The target is a toxin from Mycobacteriales.

Target sequence: MAKASNSISLDMGVDEAWAAASDLARFDEWLVLHDGWRGDVPEALSEKLKVTSVVSVKGVRVRFDWVIDRYRPPTEIRLSGSGKGGIKAKLDLTIAQSGEGSSVTLGIDLGGLPLIGPAGKAAAKAVEGDLSVSLENFGRYSLRSSDRMVAGRE

Starting minibinder: SEEELREDLRVLRAFDRVDWAPILDELGYTDEEFEEDFRRLERRLLRELRKETDPLEKIFIRALLRMQRRLARRWRRYRRRRRRQ

The two are predicted to dock like this:
């Protein structure tokens, strides 16, 4: 079992954070592990929807076929994926109330035969680092989504 | 299928090119912990290879075993260098 998780606190409320985080089409703006979708990404999300993406960690690019297996707006979306090379992953994004704002947690469970043992632990550590950077980006991205009409300021 | 195997092997080769040893060191892996986990993994992969009947899957498992053995050799070299410093 190899798990990676990181969290960030935001000044925006749960619904606002959810709208930003659940916009799959814009993952390339903040999620550093994300190297593009393949095929269509639906505007309306629901359980059992299927999407395909490429995930990149340490330059290792793996195509994943994902299924949304938990969809609880505005607090949780979970994807289960099967990747090339026998790699499996579960990606879980959760949002909780935190004071007047929110807390966003992004977690990944990694599995499959290649990731049993030390290689899996090393991969999870690398992923954890990328999740940390991604959440920092998300903080900036979510603010930009809210303040989009303030372009040209200064 | 043969096309699926080709892609699976590409992923293994990409994984094999990454230097995982410093990352394992940051995790606090001791030599004893590494060898225990590697031995367990090696036994598991050999068991899977013996059970497998699909020739293409056997090729994948053999490639995976070779990759994991290379990772272990690189870790051991890395740890020897660190102990000297």
């Amino acid at each position: 079992m190899a798990k990676a998780s990181n969290s960030i606190s935001l000044d925006m409320g749960v619904d606002e954070a959810w709208a930003a985080a659940s916009d799959l089409a814009r993952f390339d703006e903040w999620l550093v592990l994300h190297d593009g979708w393949r095929g269509d990404v639906p505007e309306a999300l629901s359980e059992k929807l299927k999407v395909t993406s490429v995930v990149s960690v340490k330059g290792v690019r793996v195509r994943f076929d994902w299924v949304i297996d938990r969809y609880r707006p505005p607090t949780e979306i979970r994807l289960s994926g099967s990747g090339k090379g026998g790699i499996k992953a579960k990606l879980d994004l959760t949002i909780a109330q935190s004071g007047e704002g929110s807390s966003v947690t992004l977690g990944i469970d990694l599995g499959g035969l290649p990731l049993i043992g030390p290689a899996g632990k090393a991969a999870a550590k690398a992923v954890e680092g990328d999740l940390s950077v991604s959440l920092e980006n998300f903080g900036r991205y979510s603010l930009r989504s809210s303040d989009r009409m303030v372009a040209g300021r200064e | 299928s043969e096309e699926e195997l080709r892609e699976d092997l590409r992923v293994l080769r990409a994984f094999d090119r990454v230097d995982w040893a410093p990352i394992l060191d940051e995790l606090g892996y001791t030599d004893e912990e590494f060898e225990e986990d590697f031995r367990r993994l090696e036994r598991r992969l050999l068991r899977e290879l013996r059970k497998e009947t699909d020739p293409l899957e056997k090729i994948f498992i053999r490639a995976l075993l070779r990759m994991q053995r290379r990772l272990a050799r690189r870790w051991r070299r890395y740890r020897r260098r660190r102990r000297r410093q």

Every structure and binding outcome described here came from a computer model, and none was measured.

The first step made two edits to the binder, Leu27Phe and Ile61Val: predicted binding held steady versus the starting design. Leu27, in helix 2, had rested against the target's Lys121 and Lys125, and the phenylalanine kept only Lys125. Position 61, in helix 4, had no lasting contact with the target before or after. The starting design remained the current lead.

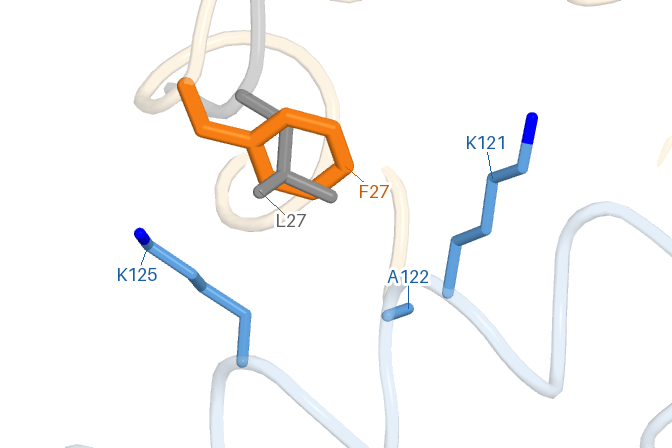
Leu27Phe, with the old side chain in gray, the new one in orange and the target's Lys121, Ala122 and Lys125 in blue. Throughout, dashed lines are the polar contacts of just the one model drawn; the discussion ignores those that don't recur across predictions.

In the model, the next pair, Glu26Ser and Leu64Gly, appeared to be neutral. Position 26, in helix 2, only grazed the target's Lys125 either way. Leu64, in helix 4, had leaned on the target's Leu113 and Pro114, and glycine, having no side chain, let go of both. The contacts did not explain why that cost so little. Neither edit was kept.

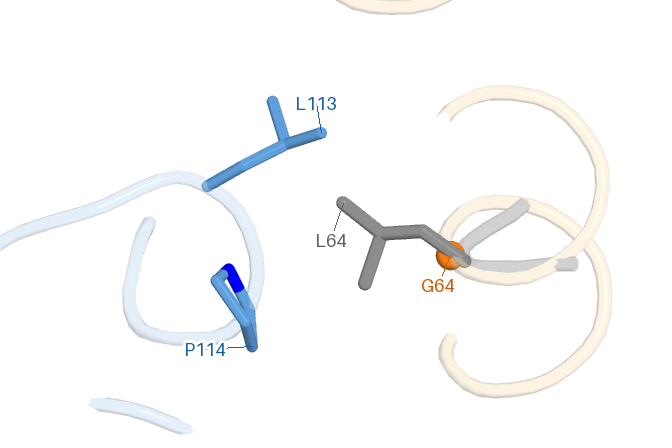
Leu64Gly beside the target's Leu113 and Pro114.

For Val11Leu with Phe60Gln, the predicted verdict was worse binding. Val11, in helix 1, had sat against the target's Lys84 and Gly85, while the longer leucine met Ile87 instead. In helix 4, glutamine only brushed the target's Gly85, where Phe60 had rested. The binder's Trp20 also lost the target's Lys58, although Glu26 settled against Lys125. A looser fit around Gly85 may have been the cause, but either edit could have been responsible. Both were dropped.

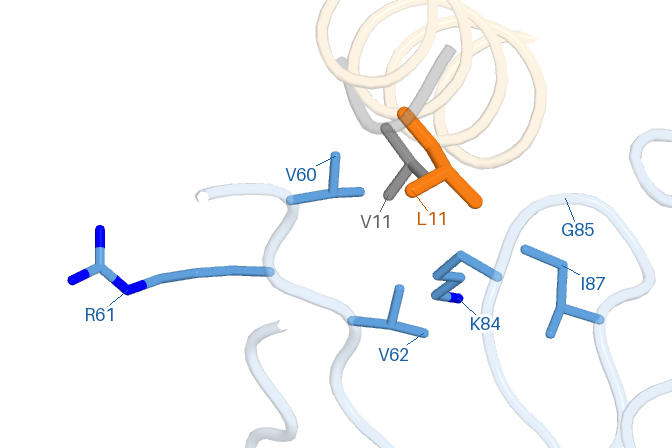
Val11Leu among the target's Val60, Arg61, Val62, Lys84, Gly85 and Ile87.

The Asp8Ser and Arg10Asn edits, both in helix 1, were neutral for predicted binding. Serine preserved Asp8's hydrogen bond to the backbone of the target's Gly85, though not its close packing there. Asparagine gave up Arg10's hydrogen bond to the backbone of the target's Arg61. Meanwhile, the binder's Glu7 formed a salt bridge with the target's Arg63, and Val11 reached Val62, which may have offset the losses. The current lead stayed as it was.

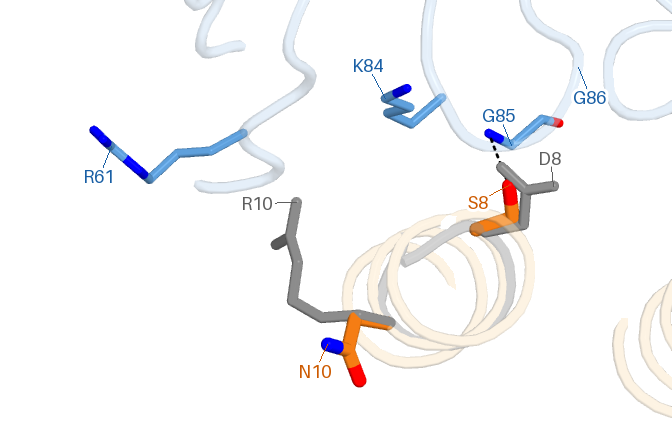
Asp8Ser and Arg10Asn near the target's Arg61, Lys84, Gly85 and Gly86.

Leu24Arg was expected to weaken the complex. This helix 2 leucine had nestled against the target's Pro118 and Ala122, whereas arginine found no stable partner. The binder's Phe15 also shifted from the target's Leu115 and Ala119 to Val60. Proline and alanine side chains offer nothing to balance a charge, so this patch probably suited a hydrophobic residue better. Leu24 stayed.

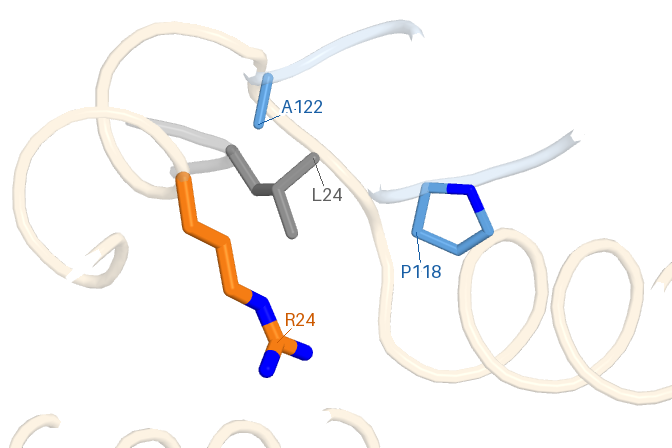
Leu24Arg with the target's Pro118 and Ala122.

The sixth step paired Arg10Lys with Phe60Arg: computed binding stayed about level with the current lead. The binder lost both the hydrogen bond from position 10 to the target's Arg61 backbone and the contact between position 60 and Gly85, and neither new side chain took hold elsewhere. As in the fourth step, the Arg61 bond looked dispensable. The edits were not carried forward.

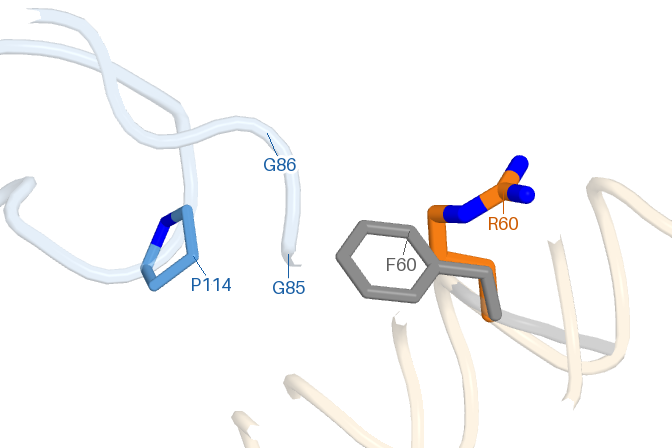
Phe60Arg near the target's Gly85, Gly86 and Pro114.

As far as modelled binding went, Leu41Phe was detrimental. Leu41, in helix 3, had touched the target's Ile116, and the larger ring reached Leu113 and Pro114 as well. But the binder's Gln68 lost its hydrogen bond to the Pro114 backbone, and Trp20 came away from the target's Lys58. The extra bulk may have won local contact at the expense of the wider fit, and the edit was discarded.

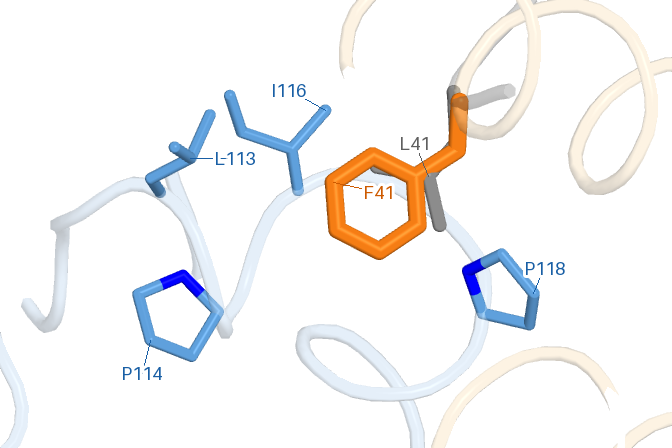
Leu41Phe alongside the target's Leu113, Pro114, Ile116 and Pro118.

According to the prediction, Asp8Thr with Arg10Thr appeared to compromise binding. Thr8 still lay against the target's Gly85 but made no hydrogen bond to it, Thr10 lost the bond to Arg61, and the binder's Val11 slipped off Gly85. Since losing the Arg61 bond had been tolerated before, the disturbance at Gly85 was the likelier cause, though threonine's modest liking for helices may also have mattered. The pair was set aside.

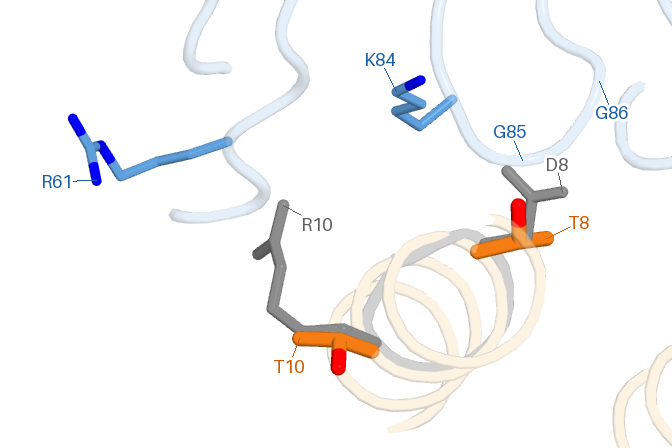
Asp8Thr and Arg10Thr with the target's Arg61, Lys84, Gly85 and Gly86.

The computed verdict on Ala14Ser with Arg84Ala was improved binding. In helix 1, Ala14 had just skimmed the target's Val60, and the small, polar serine lightly touched Gly59 and Arg61 too. The binder's position 84, near the end of helix 4, had no sustained target contact in either form. Such faint changes did not explain the gain or reveal which edit produced it. Both became part of the current lead.

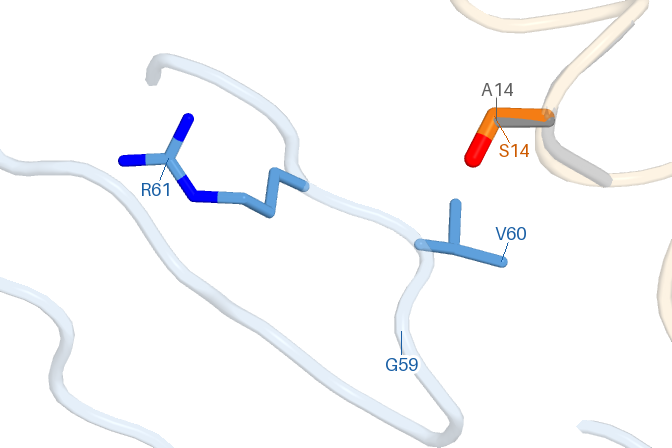
Ala14Ser next to the target's Gly59, Val60 and Arg61.

The Phe60Leu edit hurt predicted binding. Phenylalanine had lain against the target's Gly85, and the smaller leucine held no regular contact. A flat ring can fit well over the exposed backbone of a glycine. Yet arginine had lost the same contact without an evident penalty, alongside Arg10Lys in an earlier design, so this was at most a partial explanation. Phe60 was retained.

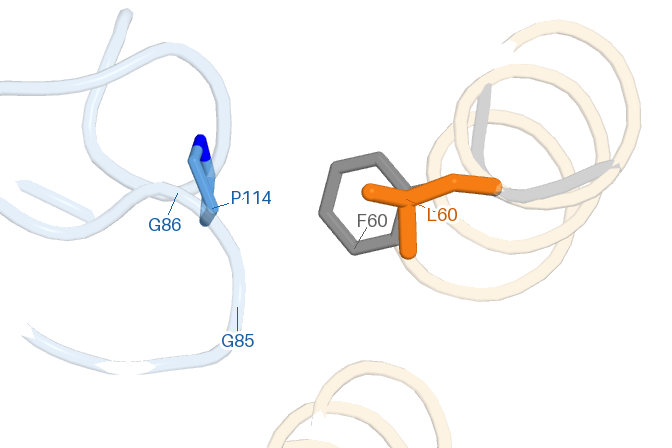
Phe60Leu beside the target's Gly85, Gly86 and Pro114.

Together, Val11Ile and Leu24Lys were expected to weaken the complex greatly. Ile11 kept the target's Lys84 but traded Gly85 for Val62. Lys24 still touched the target's Pro118 and Ala122, bringing a charge to the nonpolar patch where arginine had fared poorly. Elsewhere, the binder's Leu12 and Leu71 lost the target's Pro114 and Ala119, respectively. Both edits were plausible contributors, and neither was kept.

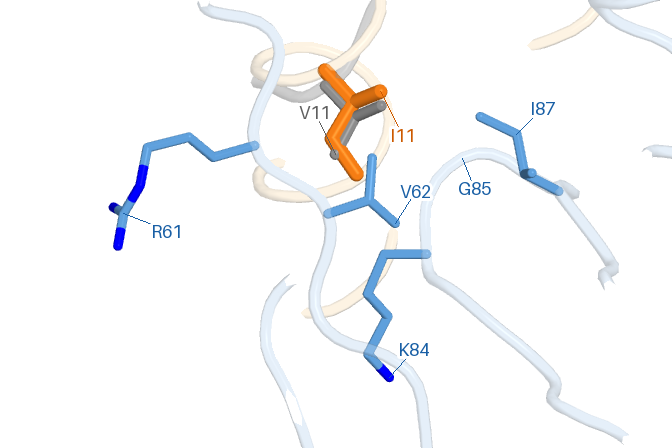
Val11Ile among the target's Arg61, Val62, Lys84, Gly85 and Ile87.

For predicted binding to the target, Leu41Ala was beneficial. Alanine still reached the target's Ile116, and its neighbors in the binder gained ground: Leu45 met Ile116, Met67 met Pro114, and Gln68 formed a hydrogen bond to the Ile116 backbone. Glu7 and Phe15 gave up the target's Lys84 and Leu115, respectively. Taken with Leu41Phe, this suggested that a small residue here let helices 3 and 4 settle around the target's loop. Ala41 joined the current lead.

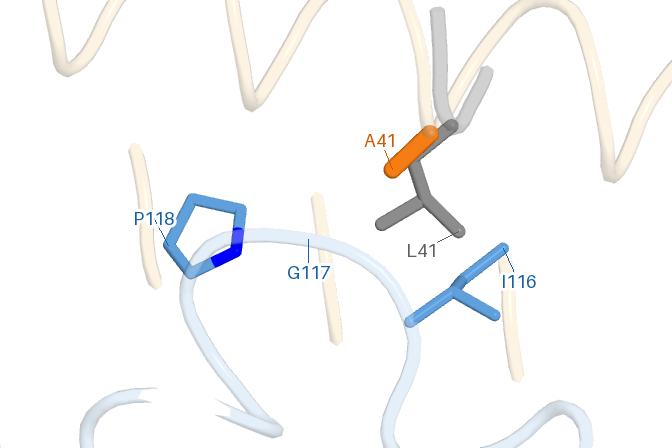
Leu41Ala with the target's Ile116, Gly117 and Pro118.

Next came Leu45Ile: modelled binding held steady versus the current lead. At this helix 3 position, isoleucine touched the target's Leu113 and Ile116 just as leucine had, a reasonable result for equally sized hydrophobic side chains. The binder's Met67 lost the target's Pro114, and Leu71 lost Pro118, at little apparent cost. The edit was not adopted at this step.

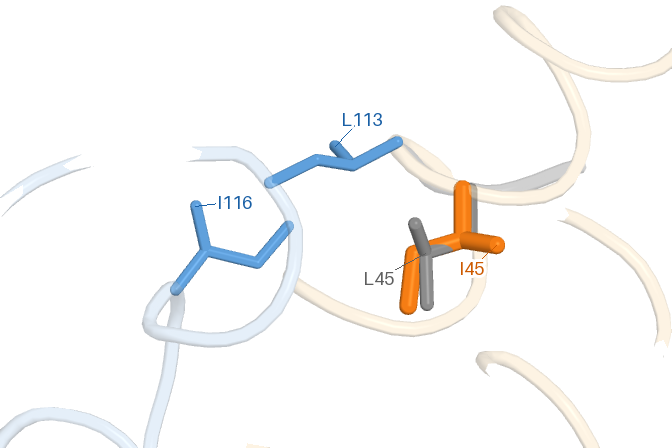
Leu45Ile next to the target's Leu113 and Ile116.

In the model, Val11Glu with Phe15Gln appeared to compromise binding severely. Glu11 remained against the target's Lys84 and Gly85 but formed no salt bridge with the lysine. Further along helix 1, Gln15 exchanged Phe15's contact with the target's Ala119 for glancing touches on Val60, Lys84, Ile87 and Pro114. The binder's Val18 moved from the target's Lys58 to Val60. Polar groups are costly to pull out of water without good partners, which may explain the drop. Both edits were rejected.

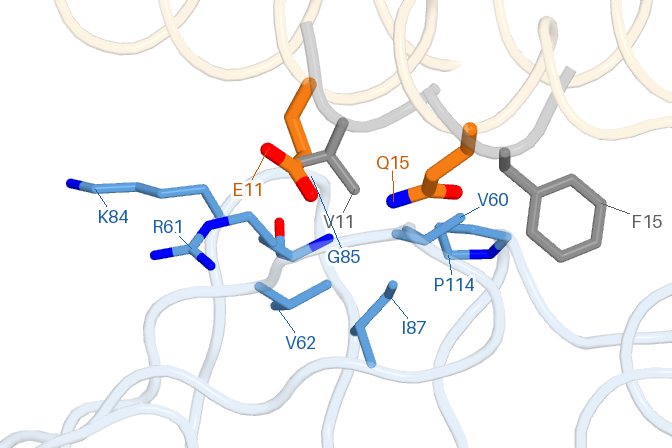
Val11Glu and Phe15Gln amid the target's Val60, Arg61, Val62, Lys84, Gly85, Ile87 and Pro114.

With Phe15Trp and Val18Leu in the binder, the predicted verdict was weaker binding. Tryptophan left the target's Ala119 for Val60, Ile87 and Ala123, while position 18, in the loop after helix 1, switched from Lys58 to Val60. The binder's Ser14 also closed on Val60, and Glu7 regained the target's Lys84. Crowding around Val60 was one possible reason why the added contacts did not pay off. The current lead was unchanged.

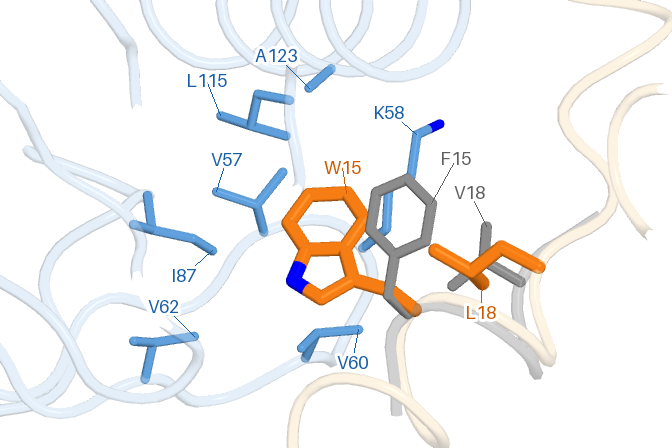
Phe15Trp and Val18Leu with target residues including Lys58, Val60, Ile87 and Ala123.

The Phe15Ala and Phe38Gln edits were neutral for computed binding. Ala15 touched the target's Val60 in place of Ala119, and position 38, in helix 3, stayed at the fringe of Pro118. The binder's Met67 and Leu71 lost the target's Pro114 and Pro118, respectively. The ring at position 15 thus seemed inessential, hinting that its removal alone had not caused the large drop with Val11Glu and Phe15Gln. Neither new edit was retained.

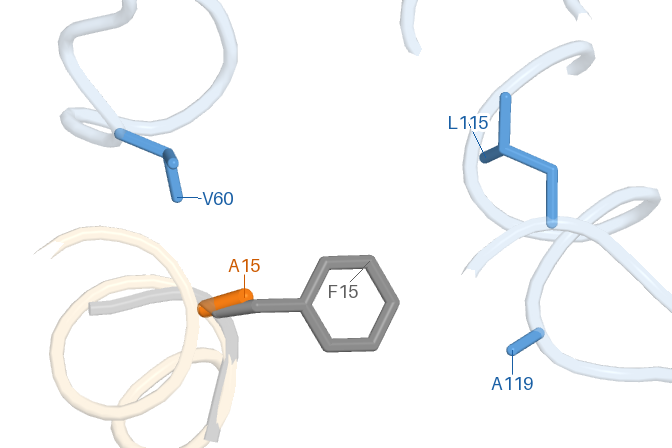
Phe15Ala near the target's Val60, Leu115 and Ala119.

Ser14Val with Gln68Thr was expected to leave the complex much weaker. Val14 pressed against the target's Val60, which serine had only grazed. In helix 4, the shorter threonine lost Gln68's hydrogen bond to the target's Ile116 backbone. The binder's Trp20 and Met67 also parted from the target's Lys58 and Pro114, though Phe15 recovered Leu115. The lost hydrogen bond was a natural suspect, but the edits were not tested separately. Both were dropped.

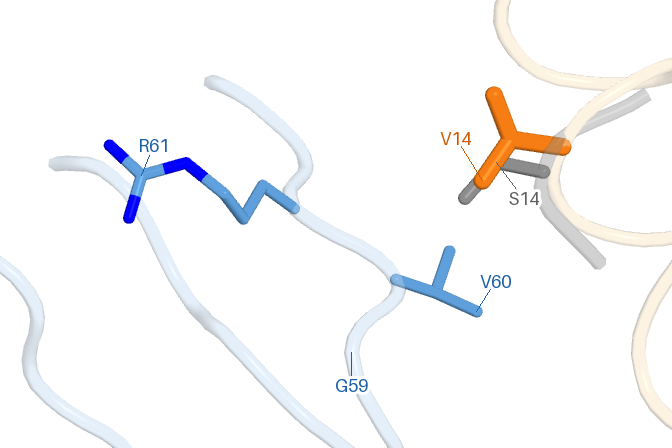
Ser14Val beside the target's Gly59, Val60 and Arg61.

As far as predicted binding went, Leu71Tyr was detrimental. This helix 4 leucine had spanned the target's Pro118 and Ala119, and tyrosine kept only Ala119. The binder's Tyr29 also left Pro118, gaining a hydrogen bond to the target's Lys121, while Phe15 picked up Val60 and Leu115. The larger, more polar ring may have disrupted a snug fit around the proline. Leu71 stayed in place.

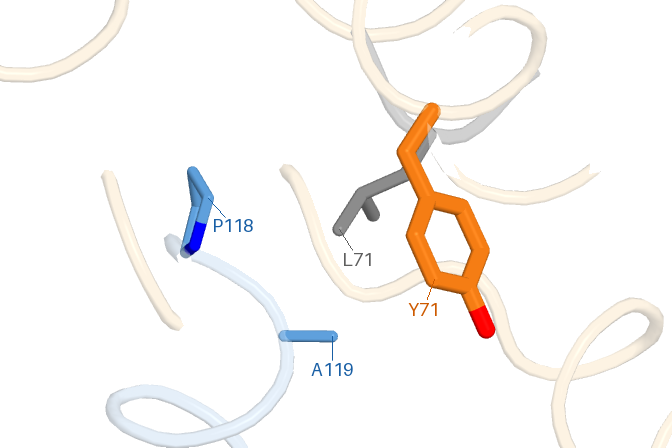
Leu71Tyr with the target's Pro118 and Ala119.

Leu45Ile then returned with Leu64Val: predicted binding improved over the current lead. Both positions kept their target partners, Leu113 and Ile116 for Ile45, and Leu113 and Pro114 for Val64. The binder's Ile61 now reached Leu113 too, and Glu7 regained the target's Lys84, while Leu71 lost Pro118. Because Leu45Ile alone had been neutral in the same design, Leu64Val seemed to make the difference, at least alongside Ile45. Perhaps the shorter valine left room for its neighbors to close in while preserving contacts that glycine had lost. Both edits were kept.

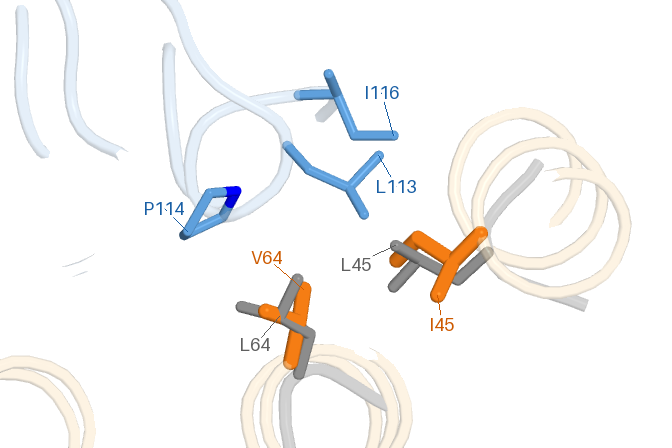
Leu45Ile and Leu64Val around the target's Leu113, Pro114 and Ile116.

That design was the best overall. It carried Ala14Ser, Leu41Ala, Leu45Ile, Leu64Val and Arg84Ala, and was predicted to bind far better than the start, with a confidently modelled interface.

Final minibinder: SEEELREDLRVLRSFDRVDWAPILDELGYTDEEFEEDFRRAERRILRELRKETDPLEKIFIRAVLRMQRRLARRWRRYRRRRRAQ

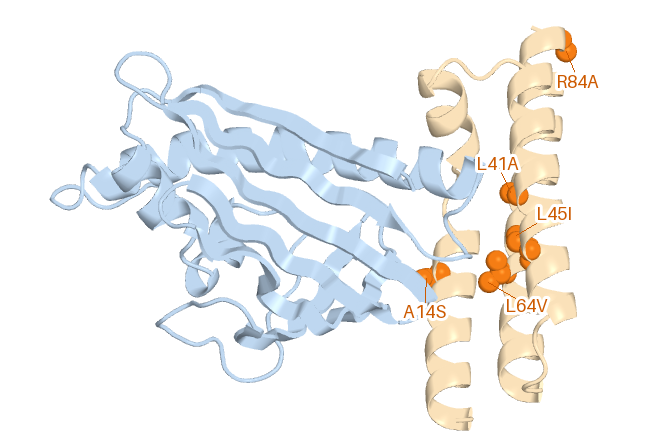
The whole final complex, with the target in pale blue, the binder in pale orange and side chains that differ from the start as orange spheres.

The predictions favored a close hydrophobic fit around the target's loop from Leu113 to Gly117. Compact binder side chains served well there: alanine at 41 and valine at 64, accompanied by Ile45, Ile61 and Met67, with Gln68 hydrogen bonding to the backbone of Pro114 and Ile116. On the adjoining target helix, they favored leucines at binder positions 24 and 71, covering Pro118, Ala119 and Ala122. The binder's Trp20 and the salt bridge from Asp37 to the target's Lys121 also belonged to this surface, though neither position was edited.

Around the target's Lys84 and Gly85, the favored binder had valine at 11, a hydrogen bonding partner such as aspartate or serine at 8, and phenylalanine rather than leucine at 60. Serine at 14 sat lightly beside the target's Val60. Most of that evidence came from paired edits, so it was less certain, as was the apparent freedom to replace Arg10 or shrink Phe15 to alanine.

The predictions argued against a positive charge at binder position 24 and aromatic bulk at 41 or 71. More tentatively, they disfavored larger or charged residues at 11, enlarging 15 and 18 together, and shortening Gln68. Against this target, a side chain that reached more residues was often less useful than one that let its neighbors fit.